Target, diaminopimelate epimerase from Bacillaceae: MPQILFKVQQVNRLENHHIPDTYEATVEVEIINRESGELMKQGTLPVQFNEHGSFPSISHIQQFVSDKKMQTKLLFDIRRYVRKLRPYLQPDEQ

Starting nanobody, numbered sequentially along its chain: EVQLVESGGGLVQTGDSLRLSCAASGSISNILVMAWFRQAPGKQRELVARVIGNDFIGYADFAKVRFTISRDTAKQTVYLQMSSLRPEDTAVYYCAVVTFDREYWGQGTQVTVSS

Folding the sequences together gives this model.
Amino acid sequence: MPQILFKVQQVNRLENHHIPDTYEATVEVEIINRESGELMKQGTLPVQFNEHGSFPSISHIQQFVSDKKMQTKLLFDIRRYVRKLRPYLQPDEQ
Amino acid sequence: EVQLVESGGGLVQTGDSLRLSCAASGSISNILVMAWFRQAPGKQRELVARVIGNDFIGYADFAKVRFTISRDTAKQTVYLQMSSLRPEDTAVYYCAVVTFDREYWGQGTQVTVSS
Repeated sequence: MPQILFKVQQVNRLENHHIPDTYEATVEVEIINRESGELMKQGTLPVQFNEHGSFPSISHIQQFVSDKKMQTKLLFDIRRYVRKLRPYLQPDEQ
Repeated sequence: EVQLVESGGGLVQTGDSLRLSCAASGSISNILVMAWFRQAPGKQRELVARVIGNDFIGYADFAKVRFTISRDTAKQTVYLQMSSLRPEDTAVYYCAVVTFDREYWGQGTQVTVSS
């Protein structure tokens, strides 16, 4: 399995979301060949979060990678990444 | 067991500066966040500043102008430079390091700012 690296780039408050105090993290995603270290794919994915949890965008993940096993791994990993960072993500910080 | 050790606290006067340091006693793998929190008497613990990864820095509103967080990536050390200190900055300051598996916390260092 390739290595997946995440880097949060920004956090914005969603003003018209049905659940108050919902934010969106813009997360850079790099897929790296495990043996060579070669960058295989790079892009950004949105992950919404609030006091209830973190919620990746399934449609953006599907657009980012076509392999279904990679889609499932990416969904799990990016949700965990943002969930762990959630107490530290503030919308007015850059 | 790895422990975080804070240093640099003390009694100072309004307008003074202090530099807090926090170092890990051993190696911590895959650090996601290094952060400073504070807790004043009768208040909840609050985030002061944090760095996510190596360089994604954020501050609480009260800290944005007067405080600077930095980290030494080679030493697993995080710093908090505090300037223009005020009596309302009086608190115990805690260092935290977060990985996927656990959170590490220091014992805290007292900062007291007299008028």

Every structure and binding outcome here is a prediction from a modelled interface, not a measurement.

## Mutant 1

What happens when the starting nanobody takes G58A in CDR2 and E103P in CDR3?

Prediction: The calculation strongly disfavors the pair. Originally G58 only grazes the target's E93, and E103 its Y88. The mutant finds no reliable binding position, and the effects of the two swaps cannot be separated.

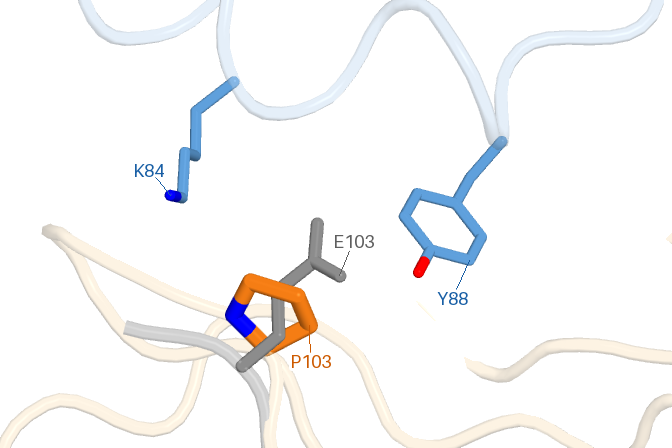
E103P laid onto the earlier pose near target K84 and Y88, with the old side chain gray, the new one orange and target residues blue. These views use one predicted model apiece and draw its polar contacts as dashes; some don't hold up in repeat predictions, and the text doesn't count them.

## Mutant 2

How does the starting design respond to F100G in CDR3?

Prediction: It underperforms badly in silico. The F100 ring rests against the target's helical R80 and Y81. Glycine has no side chain to cover that surface, which probably explains why no dependable pose emerges.

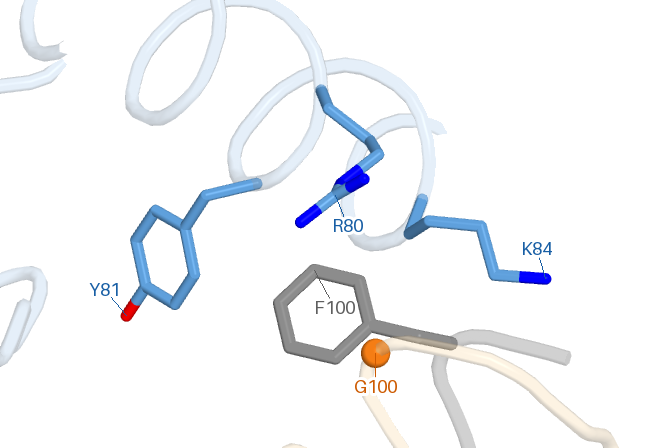
F100G beside target R80, Y81 and K84.

## Mutant 3

What does R50S in CDR2 do to the starting design?

Prediction: The swap is predicted to impair binding severely. R50 lies against the target's Y88 and hydrogen-bonds to its backbone. Serine is probably too short for either role, and the model cannot place the mutant with confidence.

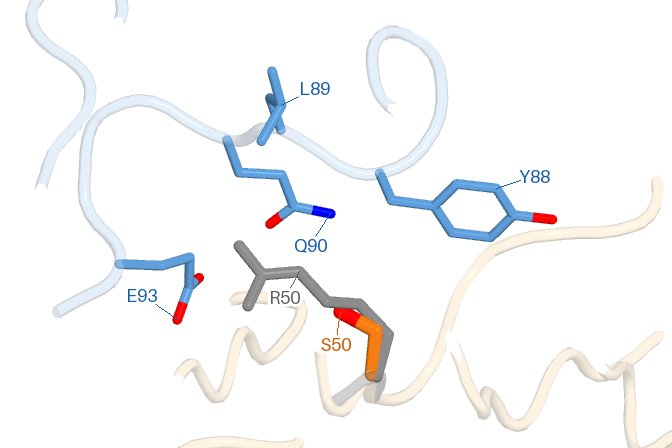
R50S laid onto the earlier pose near target Y88, L89, Q90 and E93.

## Mutant 4

How does the starting design fare with V98S in CDR3?

Prediction: The modelled interface deteriorates. V98 presses on the target's Y88, whereas serine only brushes it. The binder's T99 gains a backbone hydrogen bond to target K84, but this apparently does not repay the lost hydrophobic contact.

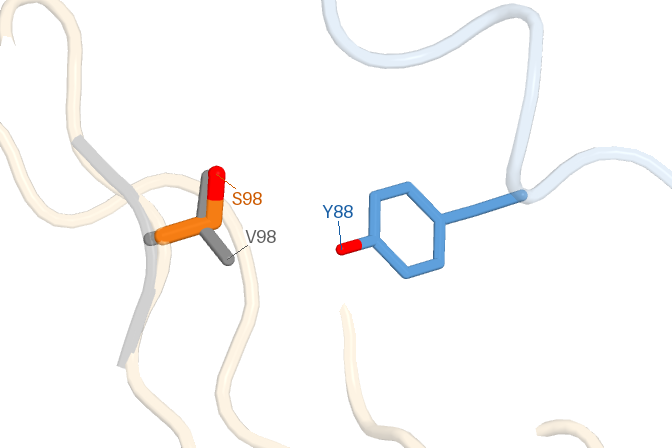
V98S beside target Y88, with the old binder laid onto the new pose.

## Mutant 5

What follows from L32W in CDR1 together with Y59R in CDR2?

Prediction: The mutant falls far below the starting design in silico. L32 sits against the target's K84, while Y59 scarcely reaches its Q90. No credible pose remains. Tryptophan may crowd the helix, though the new arginine could also be responsible.

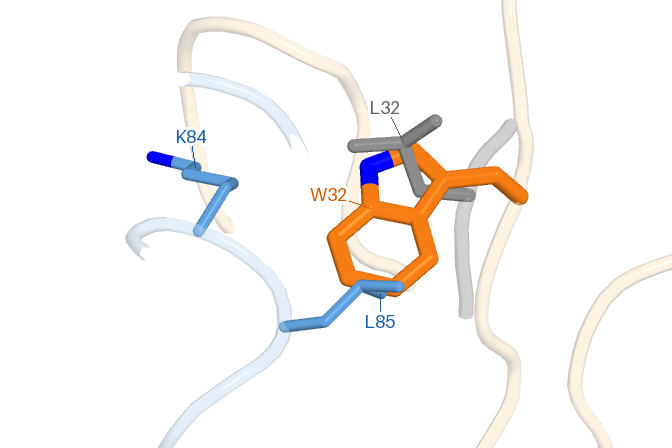
L32W laid onto the earlier pose near target K84 and L85.

## Mutant 6

What if position 98 takes a long, charged side chain, as in V98R?

Prediction: The swap is predicted to diminish binding relative to the start. Arginine keeps valine's contact with target Y88 and lies along K84, but this brings like charges together. The binder's E103 gains a hydrogen bond to Y88, while its I52 loses target V8. Taken with V98S, this suggests that a compact, nonpolar residue fits best.

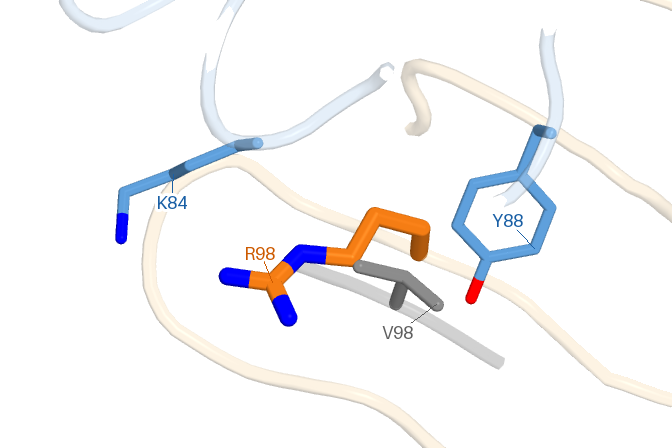
V98R beside target K84 and Y88.

## Mutant 7

What is the effect of G58S alone in CDR2?

Prediction: The calculation heavily disfavors it, so the starting design remains the best so far. G58 hardly meets the target's E93, yet serine leaves no trustworthy pose. So faint a contact does not explain this. The site may need glycine's small size or backbone freedom, which would also fit mutant 1.

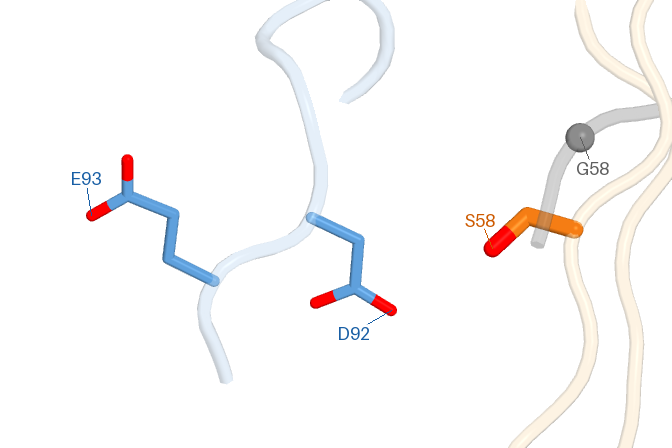
G58S beside target D92 and E93.

## Mutant 8

What comes of shortening an acidic CDR3 side chain with E103D?

Prediction: The modelled interface improves, making this the best design so far. Glutamate only skims the target's Y88, while aspartate forms a salt bridge with its K84. The shorter side chain seems to hold the same charge in a more useful place.

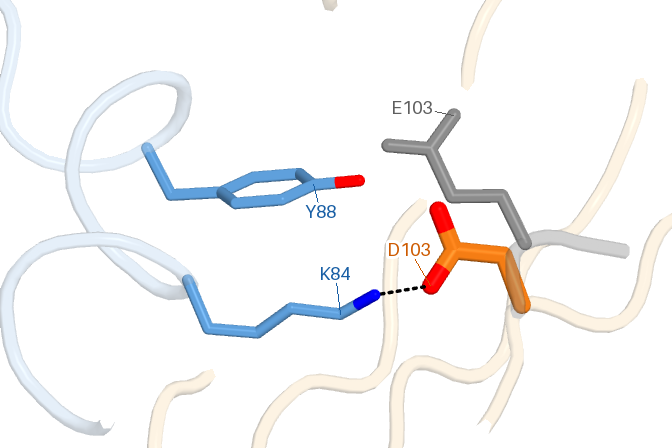
E103D beside target K84 and Y88.

## Mutant 9

Starting from the E103D design, what do F100E and the reversal D103E do?

Prediction: Together they are predicted to impair binding. E100 has a backbone hydrogen bond to target R80 but lacks phenylalanine's packing against R80 and Y81. Position 103 gives up its salt bridge to K84, and the binder's framework L47 leaves target Y88. Either swap could contribute.

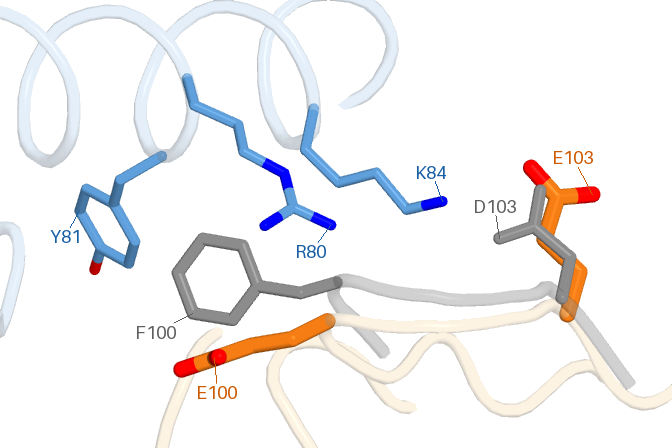
F100E and D103E beside target R80, Y81 and K84.

## Mutant 10

How does R102W in CDR3 affect the E103D design?

Prediction: The modelled interface is about as good as before, and the swap is not kept. R102 merely brushes the target's K84, and tryptophan makes no lasting contact. The position appears to contribute little with either residue.

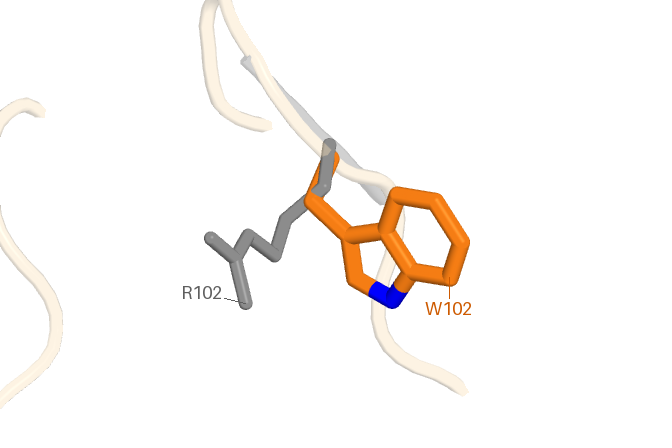
R102W, with no target residue close enough to be drawn.

## Mutant 11

What happens when A96R and F100W, both in CDR3, join E103D?

Prediction: The mutant outperforms the best design so far in silico, and both swaps carry forward. A96 has no stable target contact, but arginine reaches far enough to hydrogen-bond with target Y88. W100 retains the packing on R80 and Y81, extends its larger ring to target F6 and D77, and makes a backbone hydrogen bond to R80. The binder's V98 loses a contact with target K84. Both swaps plausibly help, but neither is tested alone.

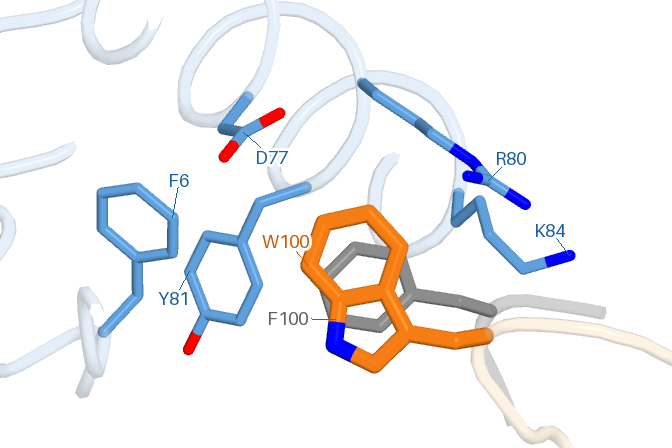
F100W beside target F6, D77, R80, Y81 and K84.

## Mutant 12

With R96, W100 and D103 in place, what does R50L do?

Prediction: It is predicted to diminish binding sharply. Leucine still lies against target Y88 but cannot hydrogen-bond to its backbone. The binder's F37 also loses Y88 and W100 loses target F6, although V98 regains K84. Alongside R50S, this suggests that the site needs both arginine's reach and its polar tip.

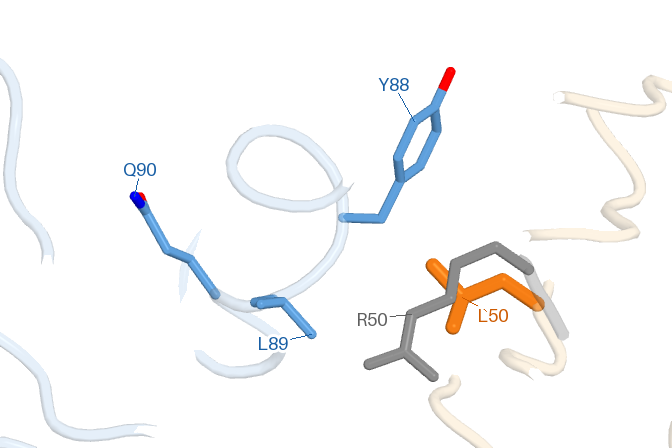
R50L beside target Y88, L89 and Q90.

## Mutant 13

How does the same design fare with L32F in CDR1 and T99D in CDR3?

Prediction: The modelled interface deteriorates greatly. Like leucine in this design, F32 rests on target Y81 and K84, and D99 keeps threonine's backbone hydrogen bond to K84. These unchanged contacts neither explain the drop nor show which swap causes it.

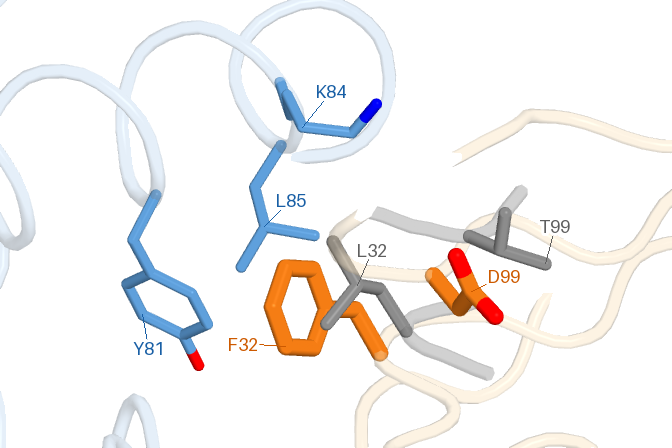
L32F and T99D beside target Y81, K84 and L85.

## Mutant 14

What results from removing a CDR3 side chain with T99G?

Prediction: The swap is predicted to boost binding, and it joins the best design so far. The hydrogen bond to target K84 survives because it uses the backbone. The binder's V98 regains its packing on K84, while F56 loses target Q9. Glycine may let the loop settle more comfortably against the helix.

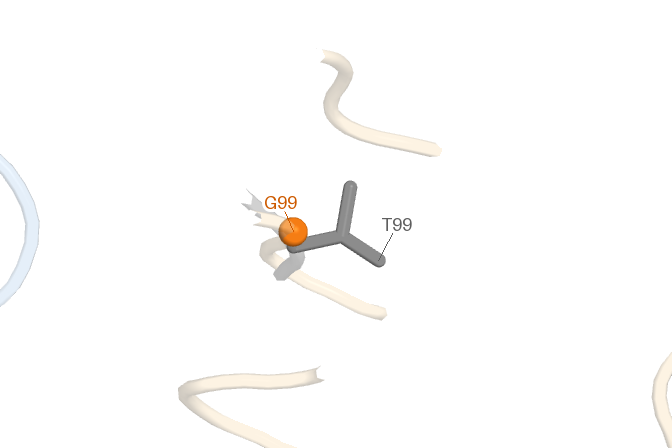
T99G, with no target residue close enough to be drawn.

## Mutant 15

On the design carrying G99, what is the effect of L32D?

Prediction: The calculation strongly disfavors it. Leucine contacts target Y81 and K84, but aspartate keeps only Y81 and forms no salt bridge with the lysine. Elsewhere, the binder's V33 gains target L85 and W100 gains a backbone hydrogen bond to K84, while I52 loses target V8. Position 32 seems to suit the lysine's hydrocarbon stem better than its charge.

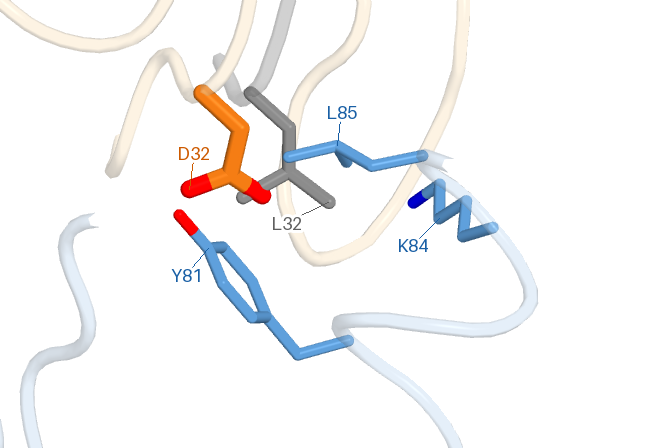
L32D beside target Y81, K84 and L85.

## Mutant 16

What do L32Y and Y59R do together on the G99 design?

Prediction: The mutant underperforms by a wide margin in silico. Tyrosine at 32 keeps target Y81 but loses K84, and the binder's W100 loses target F6. Position 59 has no persistent target contact before or after. A poorly fitting ring at 32 is plausible, but Y59R could matter indirectly.

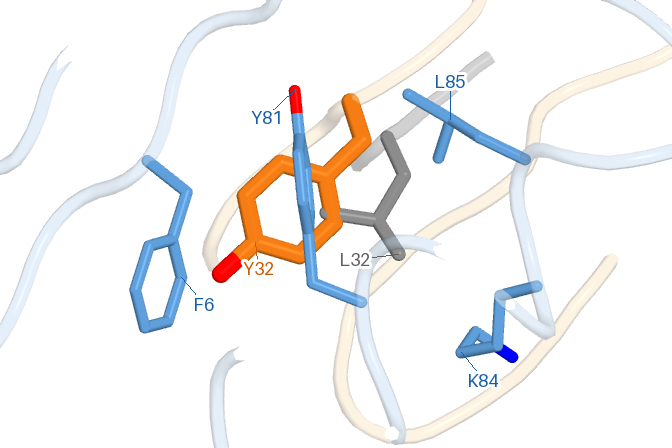
L32Y beside target F6, Y81, K84 and L85.

## Mutant 17

How does the G99 design respond to a smaller hydrophobic residue, with L32V?

Prediction: The swap is predicted to impair binding greatly. Valine stays on target Y81 but trades K84 for L85. Being nonpolar is apparently not enough, and leucine's length and shape may be what let it span Y81 and K84.

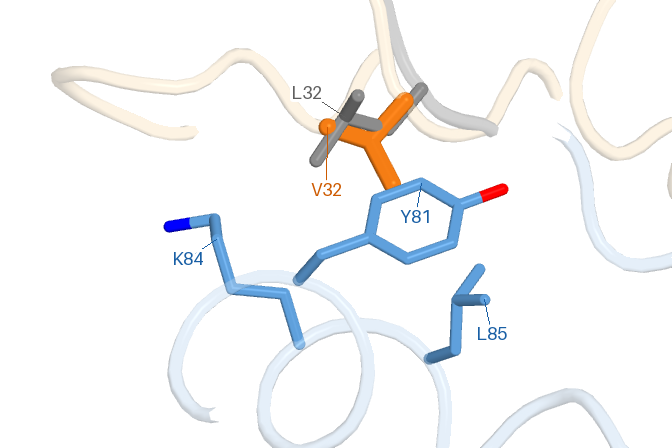
L32V beside target Y81, K84 and L85.

## The resulting design

The best design overall is mutant 14, which carries A96R, T99G, F100W and E103D. It far outperforms the start in silico, with a confidently modelled interface.

Its sequence: EVQLVESGGGLVQTGDSLRLSCAASGSISNILVMAWFRQAPGKQRELVARVIGNDFIGYADFAKVRFTISRDTAKQTVYLQMSSLRPEDTAVYYCRVVGWDRDYWGQGTQVTVSS

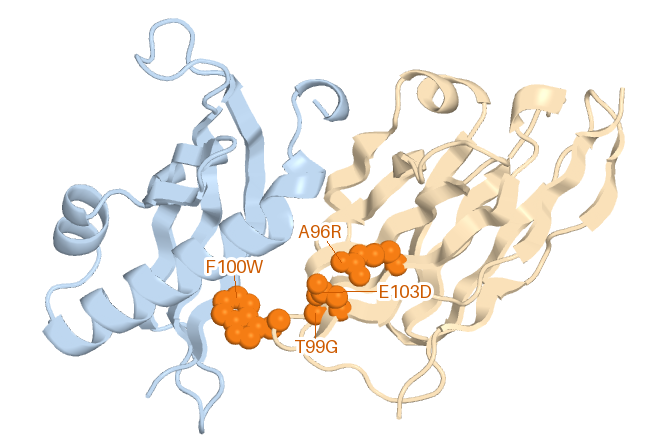
The final complex, with the target pale blue, the binder pale orange and the side chains that differ from the start shown as orange spheres.

## What this target wants

The predictions favor a binder that surrounds the target's helical Y88. The binder's V33, F37, L47 and V98 pack around it, R96 hydrogen-bonds to it, and R50 holds its backbone while also forming a salt bridge with target E93. Arginine is favored at 50 over serine or leucine, and valine at 98 over serine or arginine.

At the target's K84, the calculation favors nonpolar packing from L32 and V98, a short acid at 103 and a backbone hydrogen bond from glycine at 99. It also favors a large aromatic residue at 100 against target R80 and Y81, with tryptophan reaching F6 and D77 as well. The binder's I52 and F56 cover V8 on the target's strand, and I52 also meets L85.

The predictions argue against losing the ring at 100, placing a positive charge at 98 beside K84, or adding a side chain at 58. They also favor keeping leucine at 32, since every mutant that replaces it fares far worse, although the aromatic replacements all come with a second swap.